The target was an OmpR/PhoB-type domain-containing protein from Vibrio, and the binder was an antibody Fv.

Target sequence: MNNEIYLGDLTLDTETRNITNKQGNKIHLRPHLFAVLCLLLENPGQPVPRKDIVSVCWDNQPMPTQALTNVVYYLRNVFIRLRVSNIKIVTIPRYGYTLFIIPNTDERDRLASEKHPKASTQQLSSAHSGE

Starting design, heavy and light chains: VH: EVQLQQSGPELVKPGASVKMSCKASGYILESSIQHWVKQKPGQGLEWIGYIFALLGVIKYNEKFKGKATLTSDKSSSTAYMELSSLTSEDSAVYYCARGSTMDYWGQGTLVTVSA VL: DIVMTQSPATLSVTPGDRVSLSCRASQSVSKYLHWYRQKSHESPRLLIKYISLRESGIPSRFSGSGSGSDFTLSINSVEPEDVGVYYCQNTYSDSLTFGSGTKLEIK

Here is the predicted structure of the unmutated complex.
Amino acid sequence: MNNEIYLGDLTLDTETRNITNKQGNKIHLRPHLFAVLCLLLENPGQPVPRKDIVSVCWDNQPMPTQALTNVVYYLRNVFIRLRVSNIKIVTIPRYGYTLFIIPNTDERDRLASEKHPKASTQQLSSAHSGE
Amino acid sequence: EVQLQQSGPELVKPGASVKMSCKASGYILESSIQHWVKQKPGQGLEWIGYIFALLGVIKYNEKFKGKATLTSDKSSSTAYMELSSLTSEDSAVYYCARGSTMDYWGQGTLVTVSA
Amino acid sequence: DIVMTQSPATLSVTPGDRVSLSCRASQSVSKYLHWYRQKSHESPRLLIKYISLRESGIPSRFSGSGSGSDFTLSINSVEPEDVGVYYCQNTYSDSLTFGSGTKLEIK
Repeated sequence: MNNEIYLGDLTLDTETRNITNKQGNKIHLRPHLFAVLCLLLENPGQPVPRKDIVSVCWDNQPMPTQALTNVVYYLRNVFIRLRVSNIKIVTIPRYGYTLFIIPNTDERDRLASEKHPKASTQQLSSAHSGE
Repeated sequence: EVQLQQSGPELVKPGASVKMSCKASGYILESSIQHWVKQKPGQGLEWIGYIFALLGVIKYNEKFKGKATLTSDKSSSTAYMELSSLTSEDSAVYYCARGSTMDYWGQGTLVTVSA
Repeated sequence: DIVMTQSPATLSVTPGDRVSLSCRASQSVSKYLHWYRQKSHESPRLLIKYISLRESGIPSRFSGSGSGSDFTLSINSVEPEDVGVYYCQNTYSDSLTFGSGTKLEIK
């Protein structure tokens, strides 16, 4: 879709900045929260330095040391409220953050039942449900 | 797959303007940083600026303020750069590139400014 | 602006050689240093980001090292396909700058 990003069991709408789970539960994100999430999605599984996020999202403005930390805290709580376990933001101490995407619940359960590795993917991108 | 397809070569006269395009596929244009980079024939790379449309942020290298104008169109998934008041110093290949670390590049647009 | 100085300007090597390309910044750029390769008539390609993090699909013979203002791209065993111009880039400053490039060629 022109304005939708698929992120595990979540759908992100870049037009409305809504995040929707499989059950249709929807949470609206303010611009900075949505923007930070989008920047972390560029390279899933790879660390993104704090400075790169701040320089883009806060545009050289003096900012509280806590601003990015608070955004990450709120994003983690959004995933909890939407009952999503396949997306995690991990703090990389003294560096920044990494977003991990785990195979969805149905695929994880199927793979565990079959005891076969899934096809490898070099990049955990938000490339569409056709993984 | 992520791809950036740039518009074709331009032959333009001094003093004119040119607008080139960079069509994105495989990702959502406005949710990523879009850079533009200049390369004169046989020379190195020079950063022009970027646009991050999700936040309405546009940043320019000071050298290109007033020369380059960056825009994007969400409905067509296309980023644009317009160069104004062209001189022979503007003859170059211009690249678009995606992401904080420019992990995907377009094929380049050759601009030739000729009297 | 932070000036990125690369040396040597041209490096002529034999396949199998271990090579090192130098990049020096006019002031500290912390970890915000990236390396690109541009083959003849092609767009640049990201090789290494944040000093030492190899981009997906880049062979393990490429590695990056350094800190602050002095950086090195190493190629453990050069292959003919590695011919091209290598650029370092700073993203520490508000105005991103590239180095002047090192041309790698086969003898």

The structures here were modelled and the outcomes computed from them, so every statement about binding is a prediction, not a measurement.

The first round paired two edits to the starting design, the first incumbent: heavy L54Y in CDR-H2 and light K49Y in the framework beside CDR-L2. Numbering runs sequentially along each chain. The starting complex had no reliable modelled pose, so what heavy L54 and light K49 touched could not be read. The pair was predicted to weaken binding, and the incumbent stayed. The variant's pose was no clearer, so the contacts explain nothing here. Both edits brought in a large aromatic ring with a polar hydroxyl, but which of them mattered was left open.

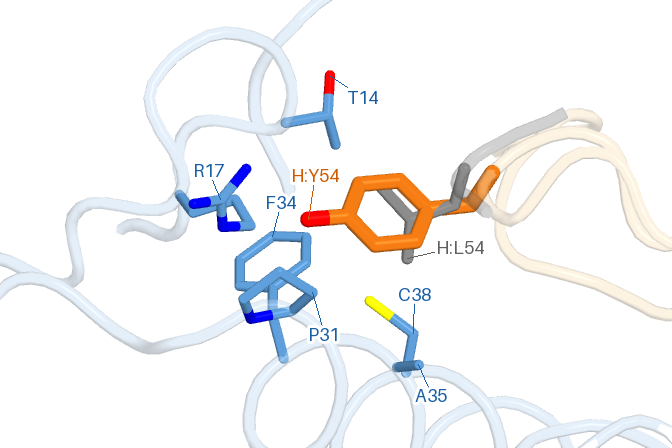
Heavy L54Y, with the old side chain in gray, the new one in orange and target residues including P31, F34, A35 and C38 in blue. Each close-up shows one of several predicted models, with close polar atoms joined by dashes; the description keeps to bonds found in a majority of the models.

The second round made a single edit at the same CDR-H2 position, heavy L54V, again with no dependable view of what the leucine touched. This was a poorer predicted binder than the incumbent, which was kept. Valine is also hydrophobic but shorter than leucine, so lost reach may have played a part. With no trustworthy pose for either version, that remained a guess.

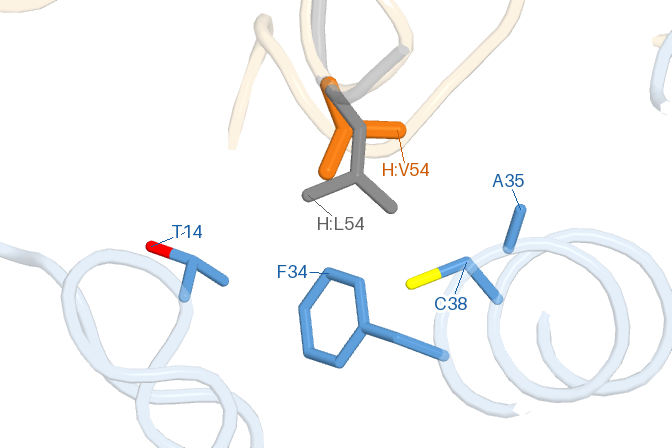
Heavy L54V, shown with target residues T14, F34, A35 and C38.

Round three moved to CDR-H1 with heavy I28V, a trim from one branched hydrophobic side chain to a slightly smaller one. The contacts of I28 were as unreadable as the rest of the starting complex. Predicted affinity increased by a large margin, and V28 was carried forward. The new incumbent also had a confident pose, in which V28 packed against the target's N2, N3, I5 and T14. The smaller side chain may simply have fitted better there, though with no earlier pose to compare, that is only an inference.

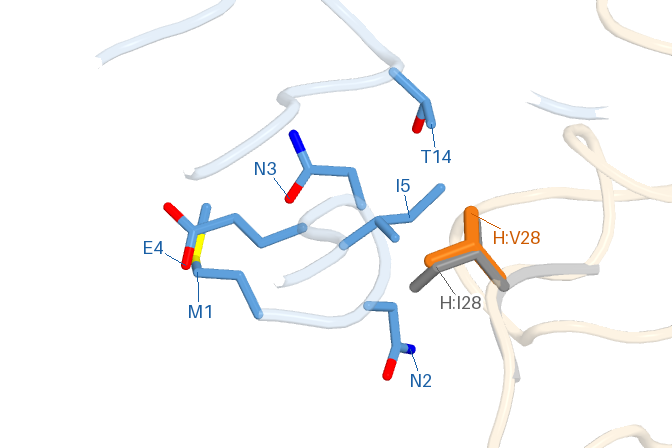
Heavy I28V, shown with target residues N2, N3, I5 and T14.

Round four combined heavy L54V with light D94I in CDR-L3. In the incumbent, heavy L54 packed against F34, A35 and C38 on a target helix, while light D94 hydrogen-bonded to the target's N60. Together the edits were predicted to diminish binding, and neither was kept. V54 still met F34 and A35 but no longer C38, and I94 had no steady partner. Isoleucine cannot form a side-chain hydrogen bond, which probably accounts for the lost link to N60. The whole pose also shifted, so the predicted loss cannot be assigned to one edit.

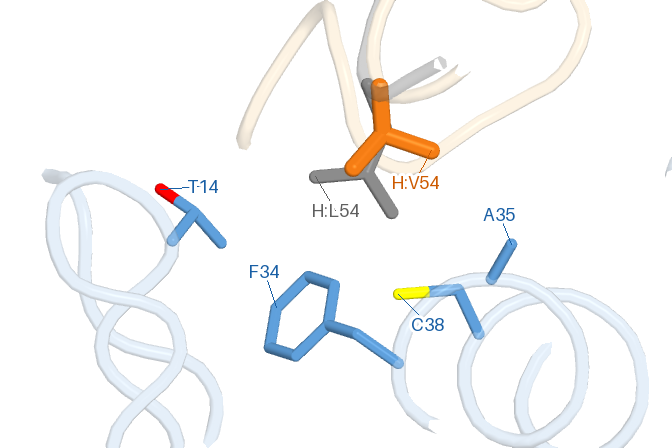
Heavy L54V, shown with target residues T14, F34, A35 and C38.

Two neighbours in CDR-H2 changed together in round five: heavy L54V and heavy L55E. L54 had the contacts just described, and L55 packed against the target's P31, A35 and C57. The result was a large predicted loss, and the incumbent stood. The variant no longer gave a dependable pose, so its new contacts are unknown. A likely reason is that glutamate put a negative charge where leucine had been resting against mostly nonpolar neighbours, although L54V was present too.

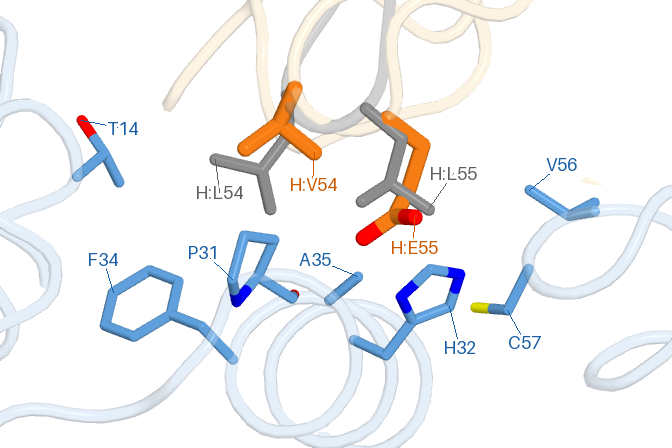
Heavy L55E and L54V laid onto the earlier design's pose, near target residues P31, F34, A35 and C57.

Round six tested heavy E30T alone, in CDR-H1. E30 both packed against the target's T14 and hydrogen-bonded to it. Binding was predicted to weaken severely, and E30 was retained. No reliable pose remained to show what T30 did. Threonine is shorter and uncharged, so it may not have reached T14 in the same way. Since this edit stood alone, the predicted cost belongs to it.

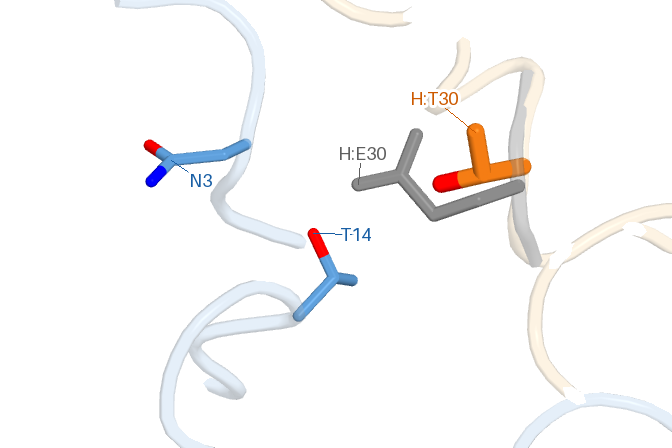
Heavy E30T, shown with target residues N3 and T14.

Round seven joined heavy I33V in CDR-H1 to light T91I in CDR-L3. I33 packed against L39 and V56, both on target helices, whereas T91 made only slight contact with K51. The pair was a poorer predicted binder, and the incumbent was unchanged. V33 kept V56 but lost L39, while I91 brushed both K51 and D52. The shorter reach of valine may have cost the L39 contact, but the two edits were never separated.

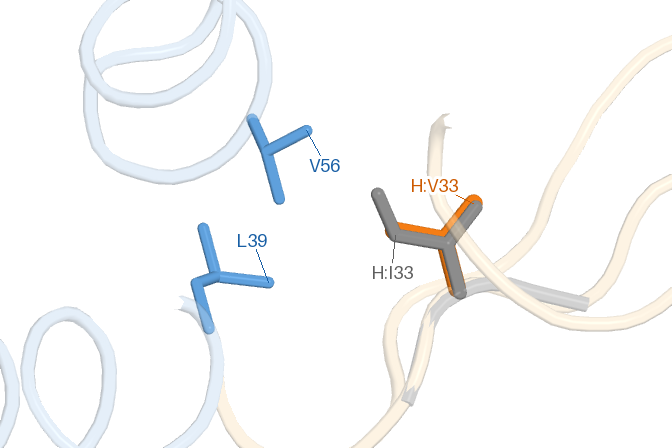
Heavy I33V, shown with target residues L39 and V56.

In round eight, heavy V28T was paired with heavy L55M. V28 packed against N2, N3, I5 and T14, and L55 against P31, A35 and C57. Predicted affinity decreased sharply, and both original residues stayed. The pose became unreliable, leaving no new contacts to compare. Threonine is close to valine in size but carries a polar hydroxyl, which may have suited the packing around I5 less well. Methionine at 55 is still hydrophobic but more flexible, and its share of the loss is unknown.

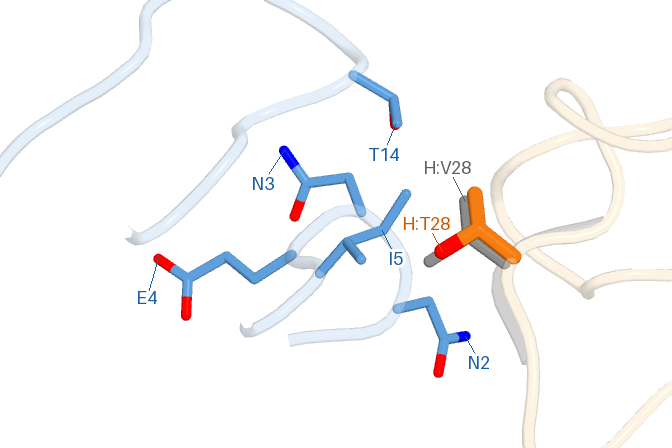
Heavy V28T laid onto the earlier design's pose, near target residues N2, N3, I5 and T14.

The light chain took both edits in round nine: Y50K in CDR-L2 and D94Q in CDR-L3. Y50 packed against the target's P49 and D52 and hydrogen-bonded to D52, while D94 hydrogen-bonded to N60. The outcome was a large predicted loss, and neither edit was accepted. The variant's contacts could not be read with confidence. Lysine could in principle attract the acidic D52, but it has no aromatic ring to lay against P49, which may be part of the reason. D94Q could have contributed as well.

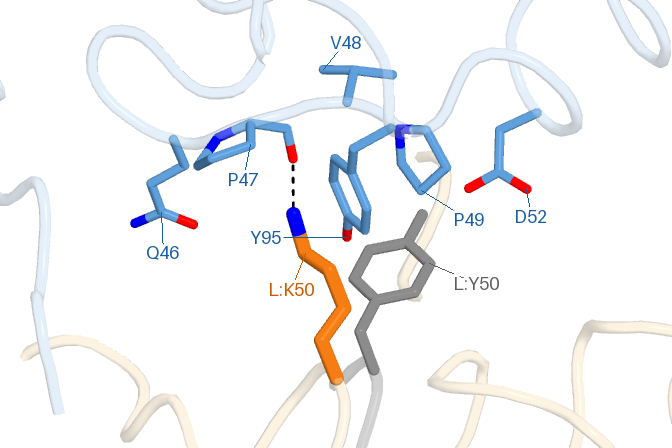
Light Y50K, shown with target residues P49, D52 and Y95.

Round ten paired heavy L54I with heavy G99Y in CDR-H3. L54 again had F34, A35 and C38, and G99 made only light contact with the target's E42. The prediction showed essentially no change, so the incumbent remained. I54 packed against F34 alone, while Y99 now packed against E42, and the pose moved. Contact lost at one position may have been offset by contact gained at the other, but this round cannot prove it.

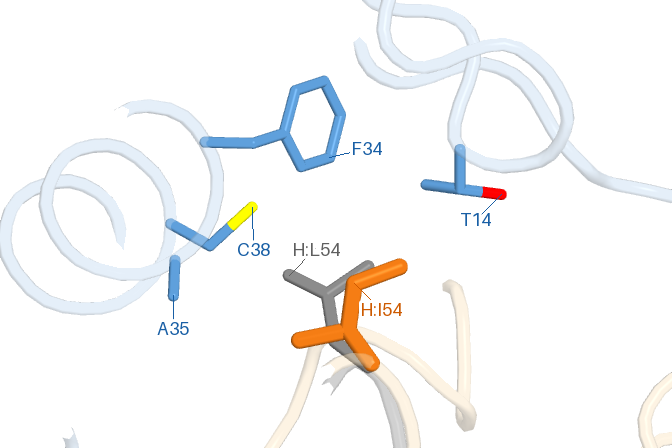
Heavy L54I, shown with target residues F34, A35 and C38.

Round eleven made heavy F52S in CDR-H2 together with light Y50W. F52 packed against A35, L39 and V56, a nonpolar patch on the target's helices. Light Y50 had its packing on P49 and D52 and its hydrogen bond to D52. The combination was predicted to weaken binding greatly, and it was dropped. Neither new residue had a dependable pose. Serine is small and polar, so it probably could not replace phenylalanine's hydrophobic bulk. The effect of tryptophan, which kept an aromatic ring at light position 50, could not be isolated.

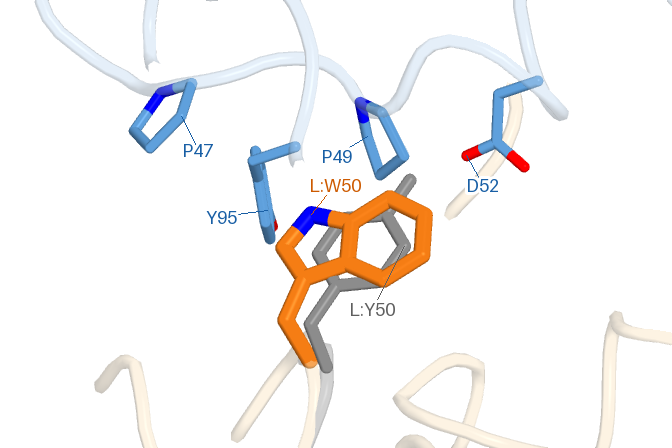
Light Y50W laid onto the earlier design's pose, near target residues P49, D52 and Y95.

Round twelve swapped heavy V57A in CDR-H2 and light K31E in CDR-L1. V57 touched V56 only lightly, and light K31 packed against the target's Y95. Predicted binding was about level with the incumbent, which was kept. A57 still made slight contact with V56, and E31 still packed against Y95 despite its reversed charge, though the pose shifted. Such similar contacts are at least consistent with the flat result.

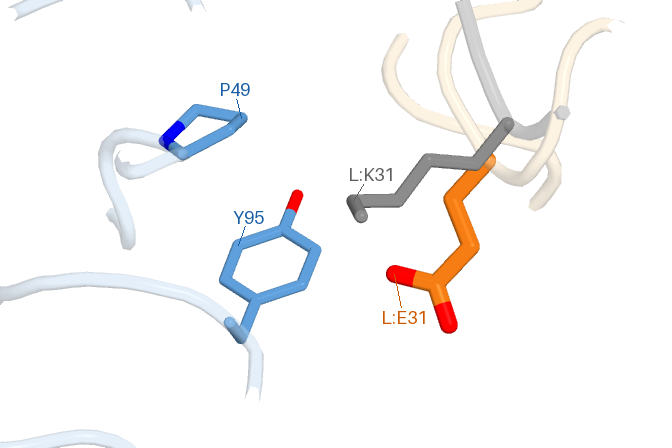
Light K31E, shown with target residues P49 and Y95.

Round thirteen combined heavy G99S in CDR-H3 with light D94K in CDR-L3. G99 touched E42 only lightly, and D94 held its hydrogen bond to N60. The pair was predicted to strengthen binding by a large margin, and both S99 and K94 were carried forward. The contacts do not explain this: S99 still made only slight contact with E42, and K94 lost the link to N60 without settling on another partner. Neither edit can be given the credit alone.

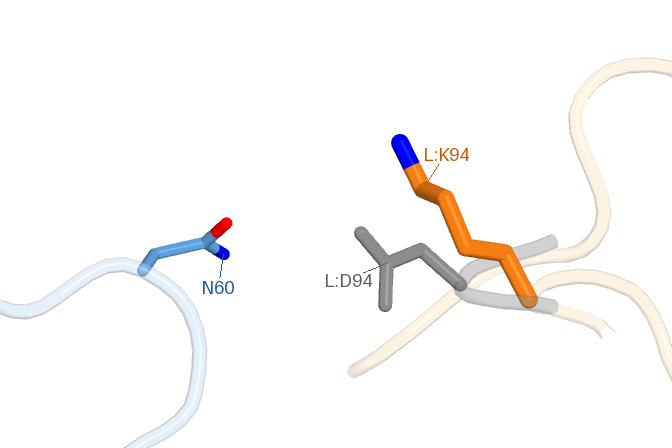
Light D94K, shown with target residue N60.

Round fourteen returned to heavy position 52 with a single edit, F52D. F52 still packed against A35, L39 and V56. The prediction was a large loss, and F52 stayed. The new pose was not reliable enough to read. The likely reason is plain: aspartate is smaller than phenylalanine and negatively charged, a poor match for a nonpolar patch. Here the predicted loss belongs to position 52 alone.

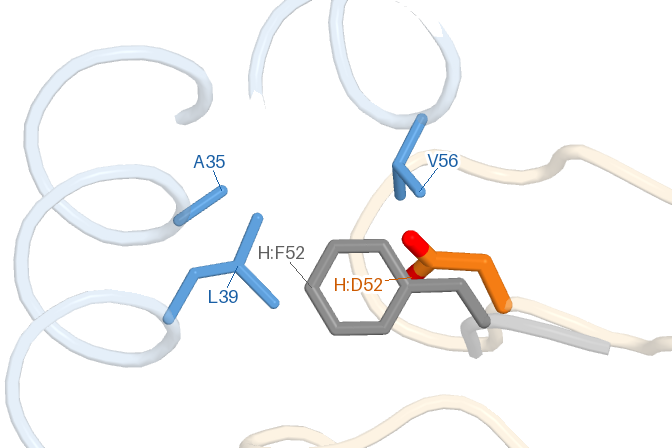
Heavy F52D laid onto the earlier design's pose, near target residues A35, L39 and V56.

Round fifteen paired heavy S100L in CDR-H3 with light Y32F in CDR-L1. S100 made slight contact with E42 and D52, while light Y32 packed against P49 and K51. This was a better predicted binder by a clear margin, and L100 and F32 both joined the incumbent. L100 packed against D52, F32 kept P49 and K51 and added D52, and the neighbouring heavy S99 gained a hydrogen bond to E42. The larger leucine may have helped by filling more space, but the two edits share the credit.

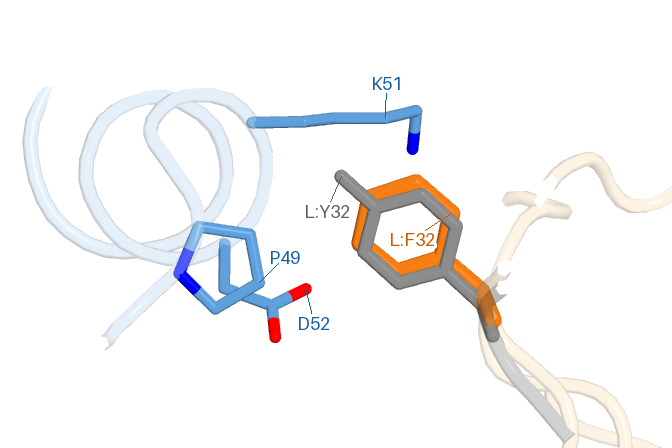
Light Y32F, shown with target residues P49, K51 and D52.

Round sixteen edited heavy S31D in CDR-H1 and heavy L100Q in CDR-H3. S31 packed against the target's C38, and L100 against D52. Predicted affinity decreased severely, and the incumbent stood. No confident pose survived to show the new contacts. One possible reason is the negative charge introduced beside C38, but replacing leucine with polar glutamine may have mattered as much.

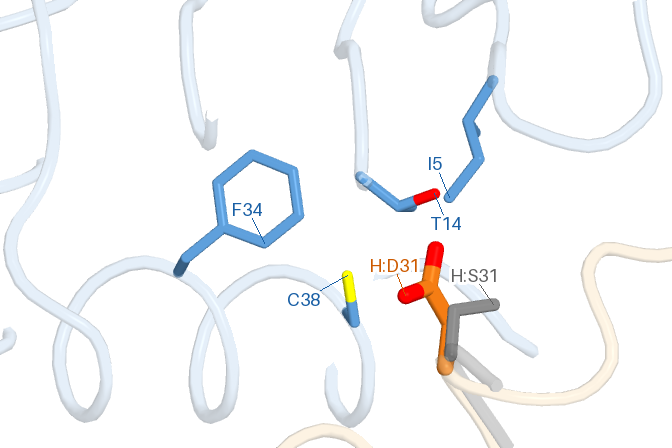
Heavy S31D laid onto the earlier design's pose, near target residues F34 and C38.

The last incumbent was therefore the overall best, a far better predicted binder than the start. It carried heavy V28, S99 and L100 with light F32 and K94.

Final design, heavy and light chains: VH: EVQLQQSGPELVKPGASVKMSCKASGYVLESSIQHWVKQKPGQGLEWIGYIFALLGVIKYNEKFKGKATLTSDKSSSTAYMELSSLTSEDSAVYYCARSLTMDYWGQGTLVTVSA VL: DIVMTQSPATLSVTPGDRVSLSCRASQSVSKFLHWYRQKSHESPRLLIKYISLRESGIPSRFSGSGSGSDFTLSINSVEPEDVGVYYCQNTYSKSLTFGSGTKLEIK

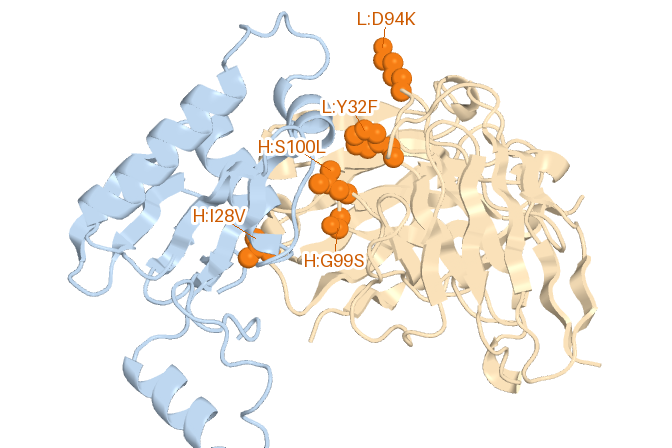
The whole final complex, with the target in pale blue, the binder in pale orange and the side chains that differ from the start as orange spheres.

For this target, the predictions favor a hydrophobic CDR-H2 set against the helices. Heavy F52 should stay large and nonpolar: aspartate alone brought a large predicted loss, and serine did so in company. Leucine is the safest choice at heavy 54, since valine alone was predicted to be worse, while isoleucine came out level only alongside G99Y. Heavy L55 also looks worth keeping, though glutamate and methionine were tried there only with other edits.

In CDR-H1, valine is favored at heavy 28, beside N2, N3, I5 and T14, and E30 should be kept for T14 even though the target's acidic E15 lies close by. Heavy I33 and S31 are sensible to leave alone, with less certainty, because their edits were paired.

Around E42 and D52, the predictions favor serine at heavy 99, leucine at heavy 100 and phenylalanine at light 32, all accepted in pairs. Light Y50 is best left as tyrosine, since both replacements coincided with large predicted losses. Lysine at light 94 is favored only as part of its pair, and for no visible reason. Heavy K59 and K74 also formed modelled salt bridges with the target's D59 and E15. Neither was varied, but their positive charge suits those acids. Above all, the predictions advise against putting acidic or small polar side chains into the nonpolar patch beneath CDR-H2.